The target is nitrogen regulatory protein P-II from Spiroplasma.

Target sequence: MIVNEKSNLLIVYFETGEEVINQISNIIREYKLIDAKISGYGYLERIEYGVLSQIDPFFLSKHLQEGLITVTDFLGMIENREFNIMVSSVDSNFLRHQGKLISGIVINSFTLILEILTTE

Starting nanobody, numbered sequentially along the chain: QVQLQESGGGLVQPGGSLRLSCAASGFTFDDSFMNWVRQAPGEGREWVSSIHWIDGTTYYADSVKGRFTIARDNVKNTLYLLMDSLKSDDTAVYYCARFAKAKGQNFYYEDSWGQGTQVTVSS

Computed backbone of the complex, before any changes:
Amino acid sequence: MIVNEKSNLLIVYFETGEEVINQISNIIREYKLIDAKISGYGYLERIEYGVLSQIDPFFLSKHLQEGLITVTDFLGMIENREFNIMVSSVDSNFLRHQGKLISGIVINSFTLILEILTTE
Amino acid sequence: QVQLQESGGGLVQPGGSLRLSCAASGFTFDDSFMNWVRQAPGEGREWVSSIHWIDGTTYYADSVKGRFTIARDNVKNTLYLLMDSLKSDDTAVYYCARFAKAKGQNFYYEDSWGQGTQVTVSS
């Protein structure tokens, strides 16, 4: 991956085969991020996502899709070094894959934008 | 690698009892839940019961509360489901499952599950 720093933004370019969740964890550790907004766009060859299944205890059901996946929404937050990402995507059969991102493997390209939030 | 193997299923009359077992191996004591999940023919999976592996806190679906008991034996690394007052709509394949906390994130999701054991309640 390639990281471009612009003021309070980190613009991250992923390449084919990179896993988005692991790389976000690495960026948090390397850049010592505490709080940030997350956005992104691009393409995945594999997505694992969670859909709410029950509240008490709070659990998500896991779903997996492989193939050619277009990410249409990718929004989240880093809060106190933990992060959460909600994703919406569509596959080549026009089926929707939406939920909380568990993992995603990039195909072609994926751009991540981290807007660092400072405490003042 | 996590391995889960269920046993103890069978055919039983309504009102009867069964004890299911799940042999667990290949994981460490971390922040996880062990779960029983069931699936009737042509239906989706239904969560039945959970136990937090370390602290032993238990949870039950309303449909089984008061009739089923989840338990663990940390010496044998075995999960149990004691089923009493069985009804025909308890008929399903019962799966033992581990739900893990997502690394770097604050939620639980299903991580692994066994092959299942059939429970049939019929008159």
């Amino acid at each position: 991956m390639i990281v471009n720093e612009k003021s309070n933004l980190l613009i991250v370019y992923f390449e084919t085969g990179e896993e988005v969740i692991n790389q976000i964890s690495n960026i948090i550790r390397e850049y010592k991020l505490i709080d940030a907004k997350i956005s992104g766009y691009g393409y995945l060859e594999r997505i694992e996502y969670g859909v709410l299944s029950q509240i008490d205890p709070f659990f998500l059901s896991k779903h997996l899709q492989e193939g050619l996946i277009t990410v249409t929404d990718f929004l989240g937050m880093i809060e106190n070094r933990e992060f959460n990402i909600m994703v919406s995507s569509v596959d080549s059969n026009f089926l929707r894959h939406q939920g909380k991102l568990i993992s995603g493997i990039v195909i072609n390209s994926f751009t991540l934008i981290l807007e660092i939030l400072t405490t003042e | 690698q996590v391995q889960l193997q269920e046993s103890g299923g069978g055919l039983v009359q309504p009102g009867g009892s069964l004890r299911l077992s799940c042999a667990a191996s290949g994981f460490t004591f971390d922040d996880s839940f062990m779960n029983w999940v069931r699936q009737a023919p042509g239906e989706g999976r239904e969560w039945v019961s959970s136990i937090h592996w370390i602290d032993g806190t238990t949870y039950y679906a309303d449909s089984v509360k008061g009739r089923f008991t989840i338990a663990r034996d940390n010496v044998k690394n075995t999960l149990y489901l004691l089923m009493d007052s069985l009804k025909s709509d308890d008929t399903a394949v019962y799966y033992c499952a581990r739900f893990a906390k997502a690394k770097g994130q604050n939620f639980y999701y299903e991580d692994s599950w066994g092959q299942g054991t059939q429970v049939t309640v019929s008159s």

Every structure and outcome here reflects how a prediction model sees the interface, and none is a lab measurement.

## Round 1: Y109W

Q: What happens when Y109W puts a larger ring in the binder's CDR3 loop?

A: The variant is less likely to bind, by the model, so the starting design stays. Y109 rests against target K62 and I102, whereas the tryptophan version cannot be placed reliably. The double ring may fit this spot less well.

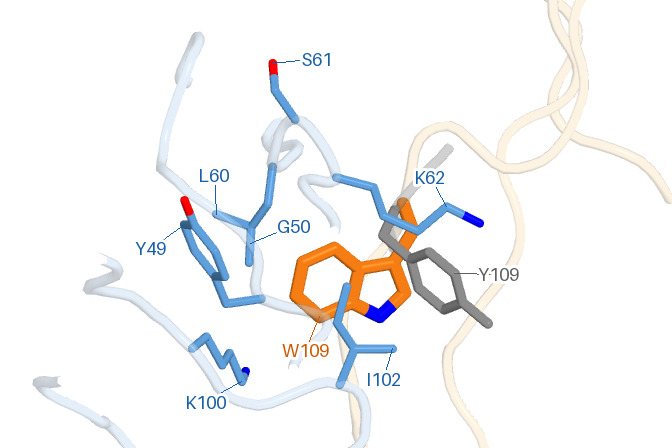
Y109W near target K62 and I102, with the old side chain gray, the new one orange and target residues blue. Each close-up shows one of several predicted models, with close polar atoms joined by dashes; the discussion ignores those that don't recur across predictions.

## Round 2: F107Y

Q: How does adding a hydroxyl in CDR3, through F107Y, play out?

A: It is predicted to impair binding sharply and is dropped. F107 nestles against target L60, K100 and I102, a largely greasy patch that may not suit a polar group. The variant's pose is too uncertain to check that idea.

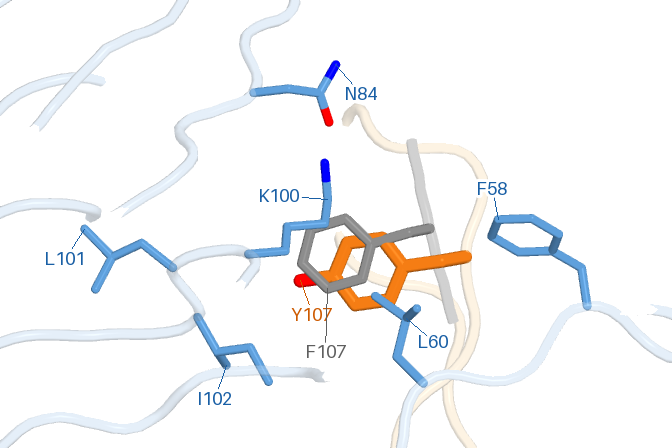
F107Y with target L60, K100 and I102.

## Round 3: Y109L

Q: What about removing a CDR3 ring with Y109L?

A: The calculation strongly disfavors it, and tyrosine stays. No dependable pose emerges for leucine. With tryptophan also losing, tyrosine's particular shape or hydroxyl seems to matter beside target K62 and I102.

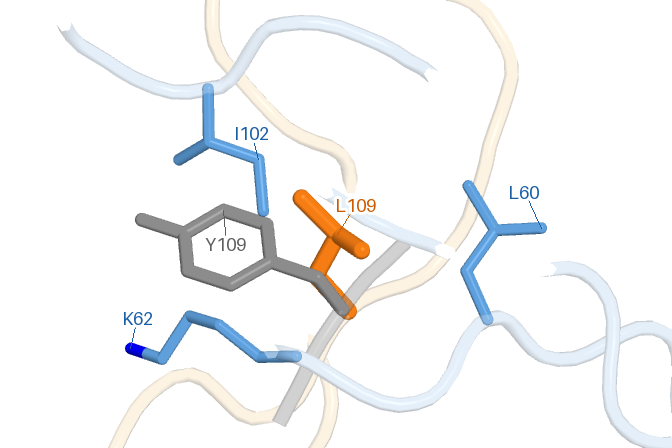
Y109L with target L60, K62 and I102.

## Round 4: Y59V

Q: What does Y59V, a smaller side chain in the binder's CDR2, do?

A: Predicted binding is about the same, and the change is not kept. Binder Y59 only grazes target P57, and valine makes no lasting contact, while binder W47 gains one with target F59. There was probably little to lose here.

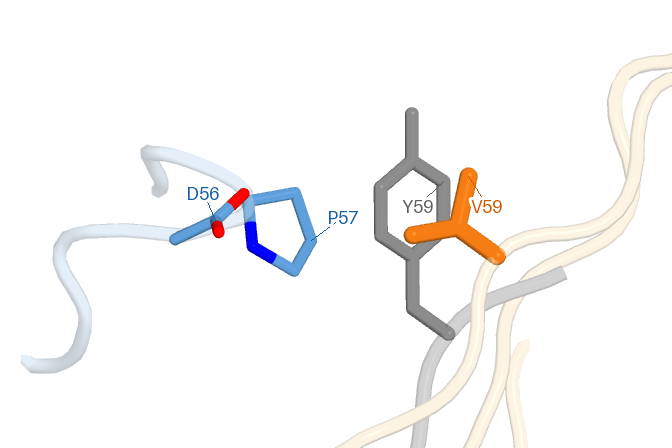
Y59V with target D56 and P57.

## Round 5: Q105V

Q: How does CDR3 respond to the short, branched side chain of Q105V?

A: By the model, this variant is far less likely to bind, so the starting design stands. Q105 lies against target F83, while valine's placement is unresolved. It may lack the reach or the polar tip this position needs.

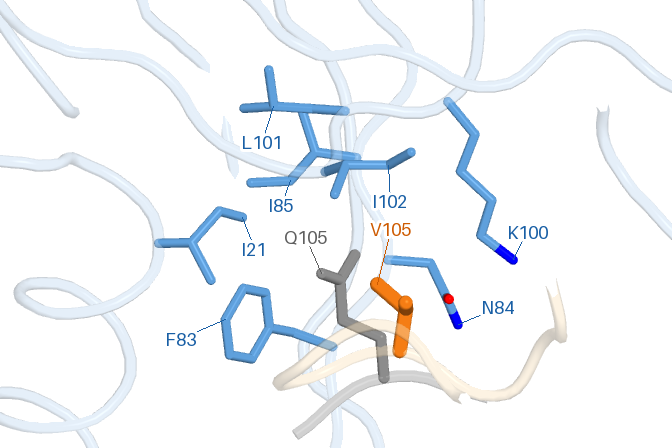
Q105V with target I21, F83 and L101.

## Round 6: F99Y

Q: What comes of F99Y, which adds a hydroxyl near the start of CDR3?

A: It is predicted to improve binding and becomes the best design so far. Either ring meets target F59, but now binder F33 also touches target P57, and binder N35 reaches target F59. The hydroxyl may help neighboring side chains settle around this part of the target.

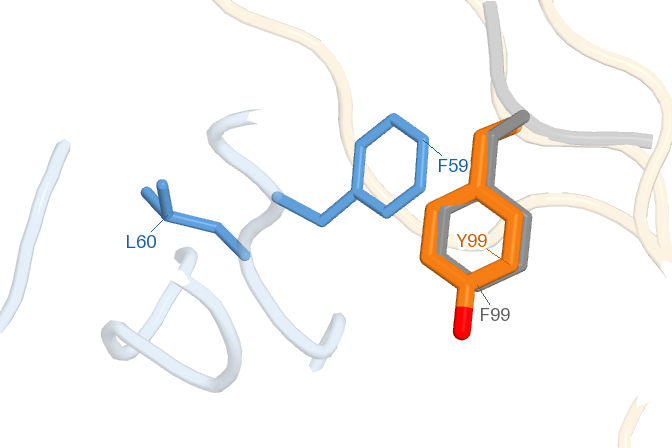
F99Y with target F59 and L60.

## Round 7: E110D

Q: With Y99 in place, what if E110D shortens an acidic side chain in CDR3?

A: The calculation strongly favors it, making F99Y + E110D the best design so far. E110 pairs its backbone with that of target L60 and leans on target S61 and K62. D110 instead hydrogen bonds to the backbone of K62. The shorter side chain plausibly holds its carboxylate at a better distance for that bond.

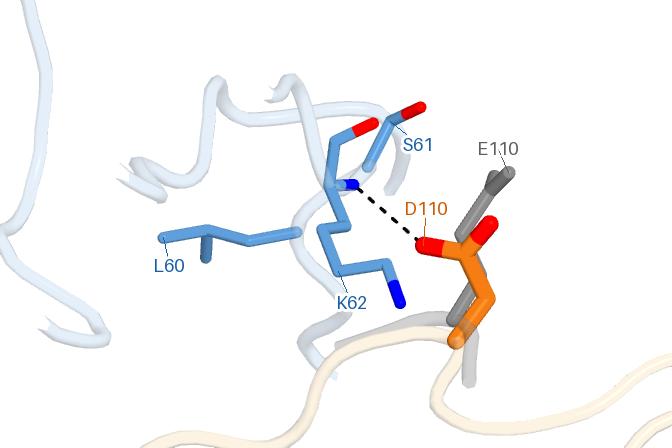
E110D with target L60, S61 and K62.

## Round 8: N106E

Q: How does an extra negative charge in CDR3, from N106E, fare?

A: Binding is predicted to suffer badly against the best design so far, so N106 stays. The asparagine only brushes target E82, F83 and N84. Glutamate presses against E82, and repulsion between the like charges is the probable cost.

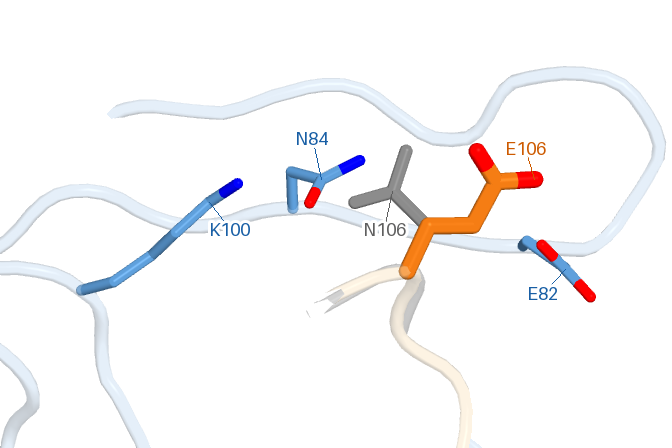
N106E with target E82, N84 and K100.

## Round 9: D110N

Q: What follows when D110N swaps a CDR3 acid for a similarly sized amide?

A: The model finds binding much less likely, and D110 is retained. Both residues hydrogen bond to the backbone of target K62, so the contacts do not explain the gap. A negative charge may strengthen that bond or complement the nearby lysine.

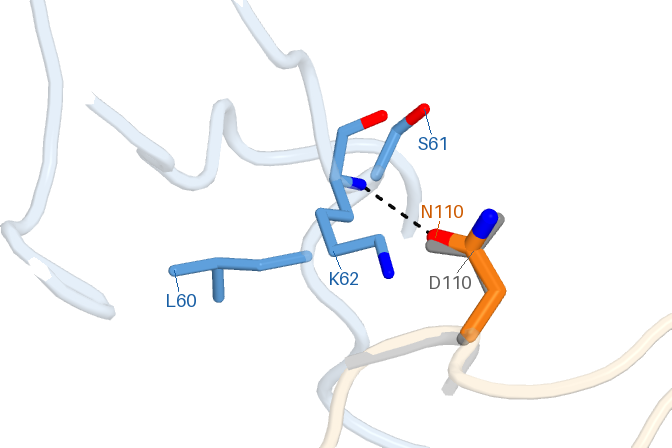
D110N with target L60, S61 and K62.

## Round 10: Y109L

Q: How does Y109L behave on top of F99Y + E110D?

A: It is again strongly disfavored by the calculation and set aside. Y109 still lies against target K62 and I102, and the leucine variant again lacks a trustworthy pose. The apparent preference for tyrosine survives the changes around it.

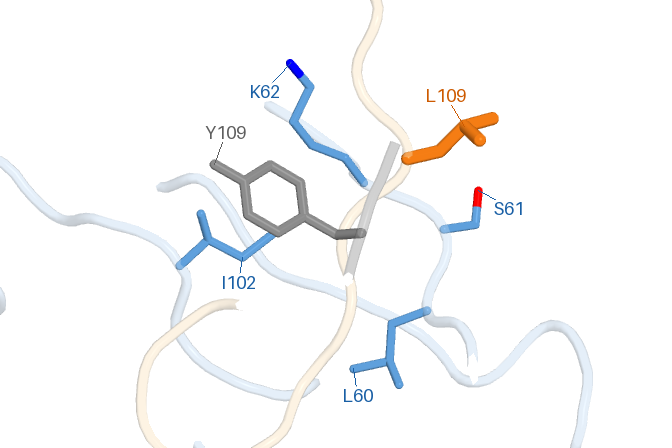
Y109L laid onto the earlier design's pose, with target K62 and I102.

## Round 11: F107Y

Q: And what does F107Y do in this newer background?

A: A large loss of binding is predicted, so F107 remains. Tyrosine keeps target L60 and K100 but trades target I102 for F58. Hydrogen bonds also vanish from binder K103 to target N22 and from binder Q105 to the backbone of target L101. Accommodating the hydroxyl seems to disturb other parts of CDR3.

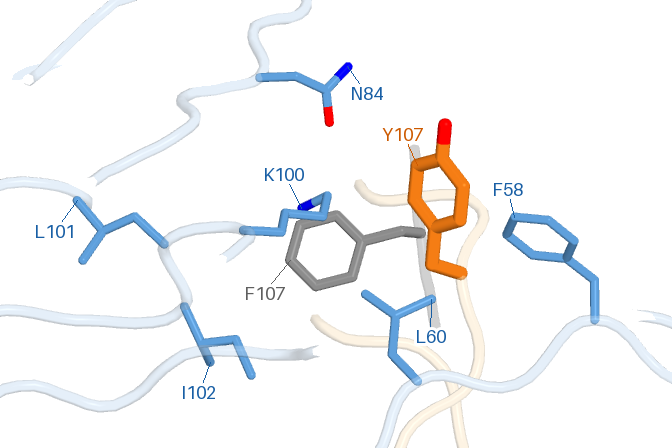
F107Y with target F58, L60, K100 and I102.

## Round 12: Y99I

Q: What is the effect of Y99I, which trades a CDR3 ring for a branched hydrocarbon?

A: The variant is much less likely to bind, by the model, and is discarded. Isoleucine still touches target F59, but its neighbors rearrange. Binder F33 loses F59, binder W47 moves from target P57 to F59, and binder S50 does the reverse. Binder D110 gains a backbone hydrogen bond with target L60. A flat ring at position 99 may organize this cluster in a way that greasiness alone cannot.

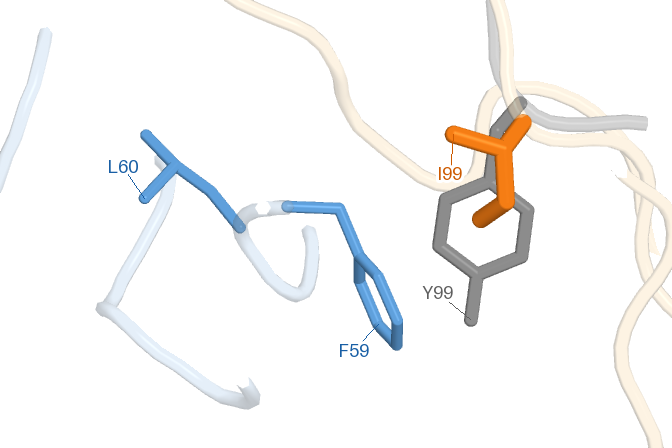
Y99I with target F59 and L60.

## Round 13: Y99E

Q: What if Y99E puts an acid at the same position?

A: This is predicted to impair binding severely, and Y99 stays. The tyrosine's contact with target F59 gives way to an uncertain pose. A charged group is probably a poor partner for that nonpolar ring.

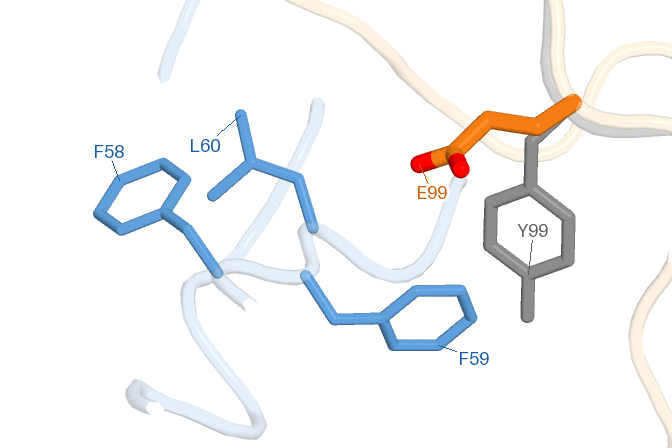
Y99E with target F58, F59 and L60.

## Round 14: N35F

Q: How does N35F, a new ring in the binder's CDR1, turn out?

A: The calculation disfavors it heavily, so N35 is kept. Both side chains reach target F59, but with phenylalanine, binder F33, W47 and S50 lose touch with target P57, Q54 and F59, respectively. The added bulk may crowd them out of position.

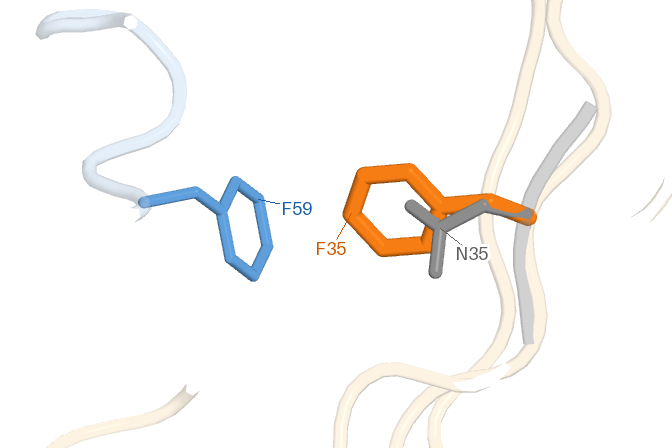
N35F with target F59.

## Round 15: Y108F

Q: What happens when Y108F removes a hydroxyl from CDR3?

A: Predicted binding hardly moves, and the best design so far keeps Y108. Either ring sits against target F59, and either backbone hydrogen bonds to that of target L60. The hydroxyl appears dispensable.

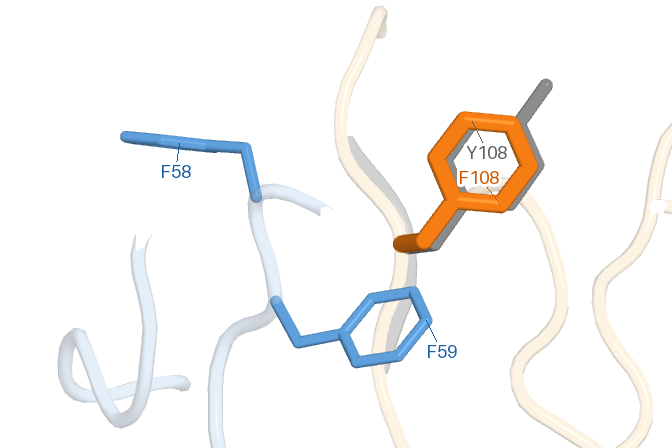
Y108F with target F58 and F59.

## Round 16: G104I

Q: What results when G104I adds a side chain in the middle of CDR3?

A: By the model, binding becomes far less likely, and glycine stays. G104 forms a backbone hydrogen bond with target F83. Isoleucine touches F83 without that bond, and binder Q105 loses its own contact with F83. Glycine's small size or flexibility probably lets the backbones meet.

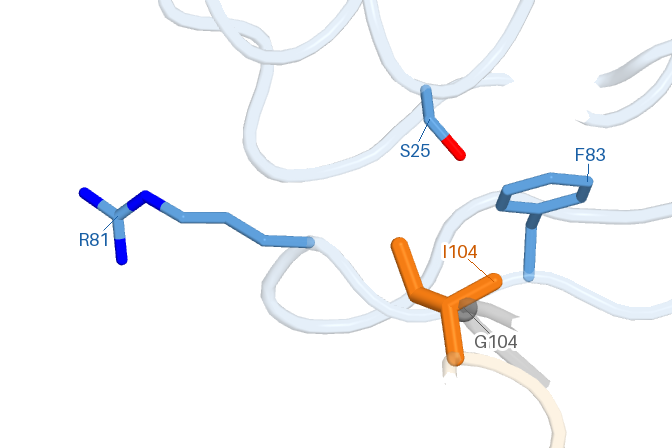
G104I with target S25, R81 and F83.

## The final design

The best design overall is F99Y + E110D. It is far more likely to bind than the start, by the model, though confidence in its predicted interface is moderate.

Final sequence: QVQLQESGGGLVQPGGSLRLSCAASGFTFDDSFMNWVRQAPGEGREWVSSIHWIDGTTYYADSVKGRFTIARDNVKNTLYLLMDSLKSDDTAVYYCARYAKAKGQNFYYDDSWGQGTQVTVSS

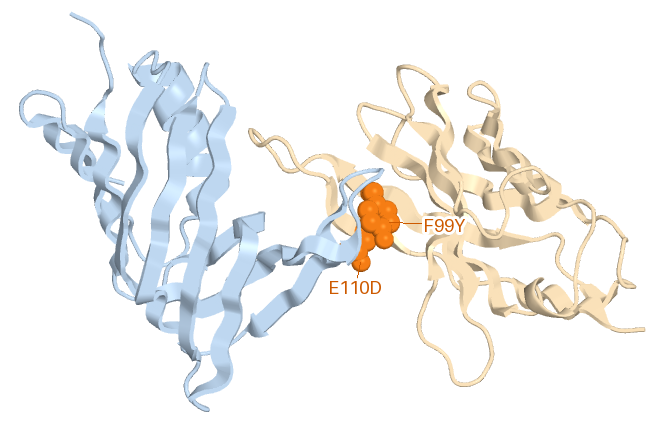
The final complex, with the target pale blue, the binder pale orange and the side chains of F99Y + E110D as orange spheres.

## What this target wants

The predictions favor a snug, largely aromatic cluster around target P57 and F59, built from binder F33, N35, W47, S50, Y99 and Y108. Position 99 does best with a ring, tyrosine above phenylalanine, while 108 accepts either. Binder position 59, at the cluster's edge, tolerates valine in the starting design.

Along the binder's CDR3, they favor glycine at 104 for backbone pairing with target F83, and glutamine at 105 to reach F83 and the backbone of target L101. They prefer phenylalanine at 107 against target L60, K100 and I102, tyrosine at 109 against target K62 and I102, and a short, charged aspartate at 110 for the K62 backbone.

On the binder, the calculations argue against bulk at 35 or 104, isoleucine or glutamate at 99, valine at 105, glutamate at 106 beside target E82, a hydroxyl at 107, leucine or tryptophan at 109, and a neutral amide at 110.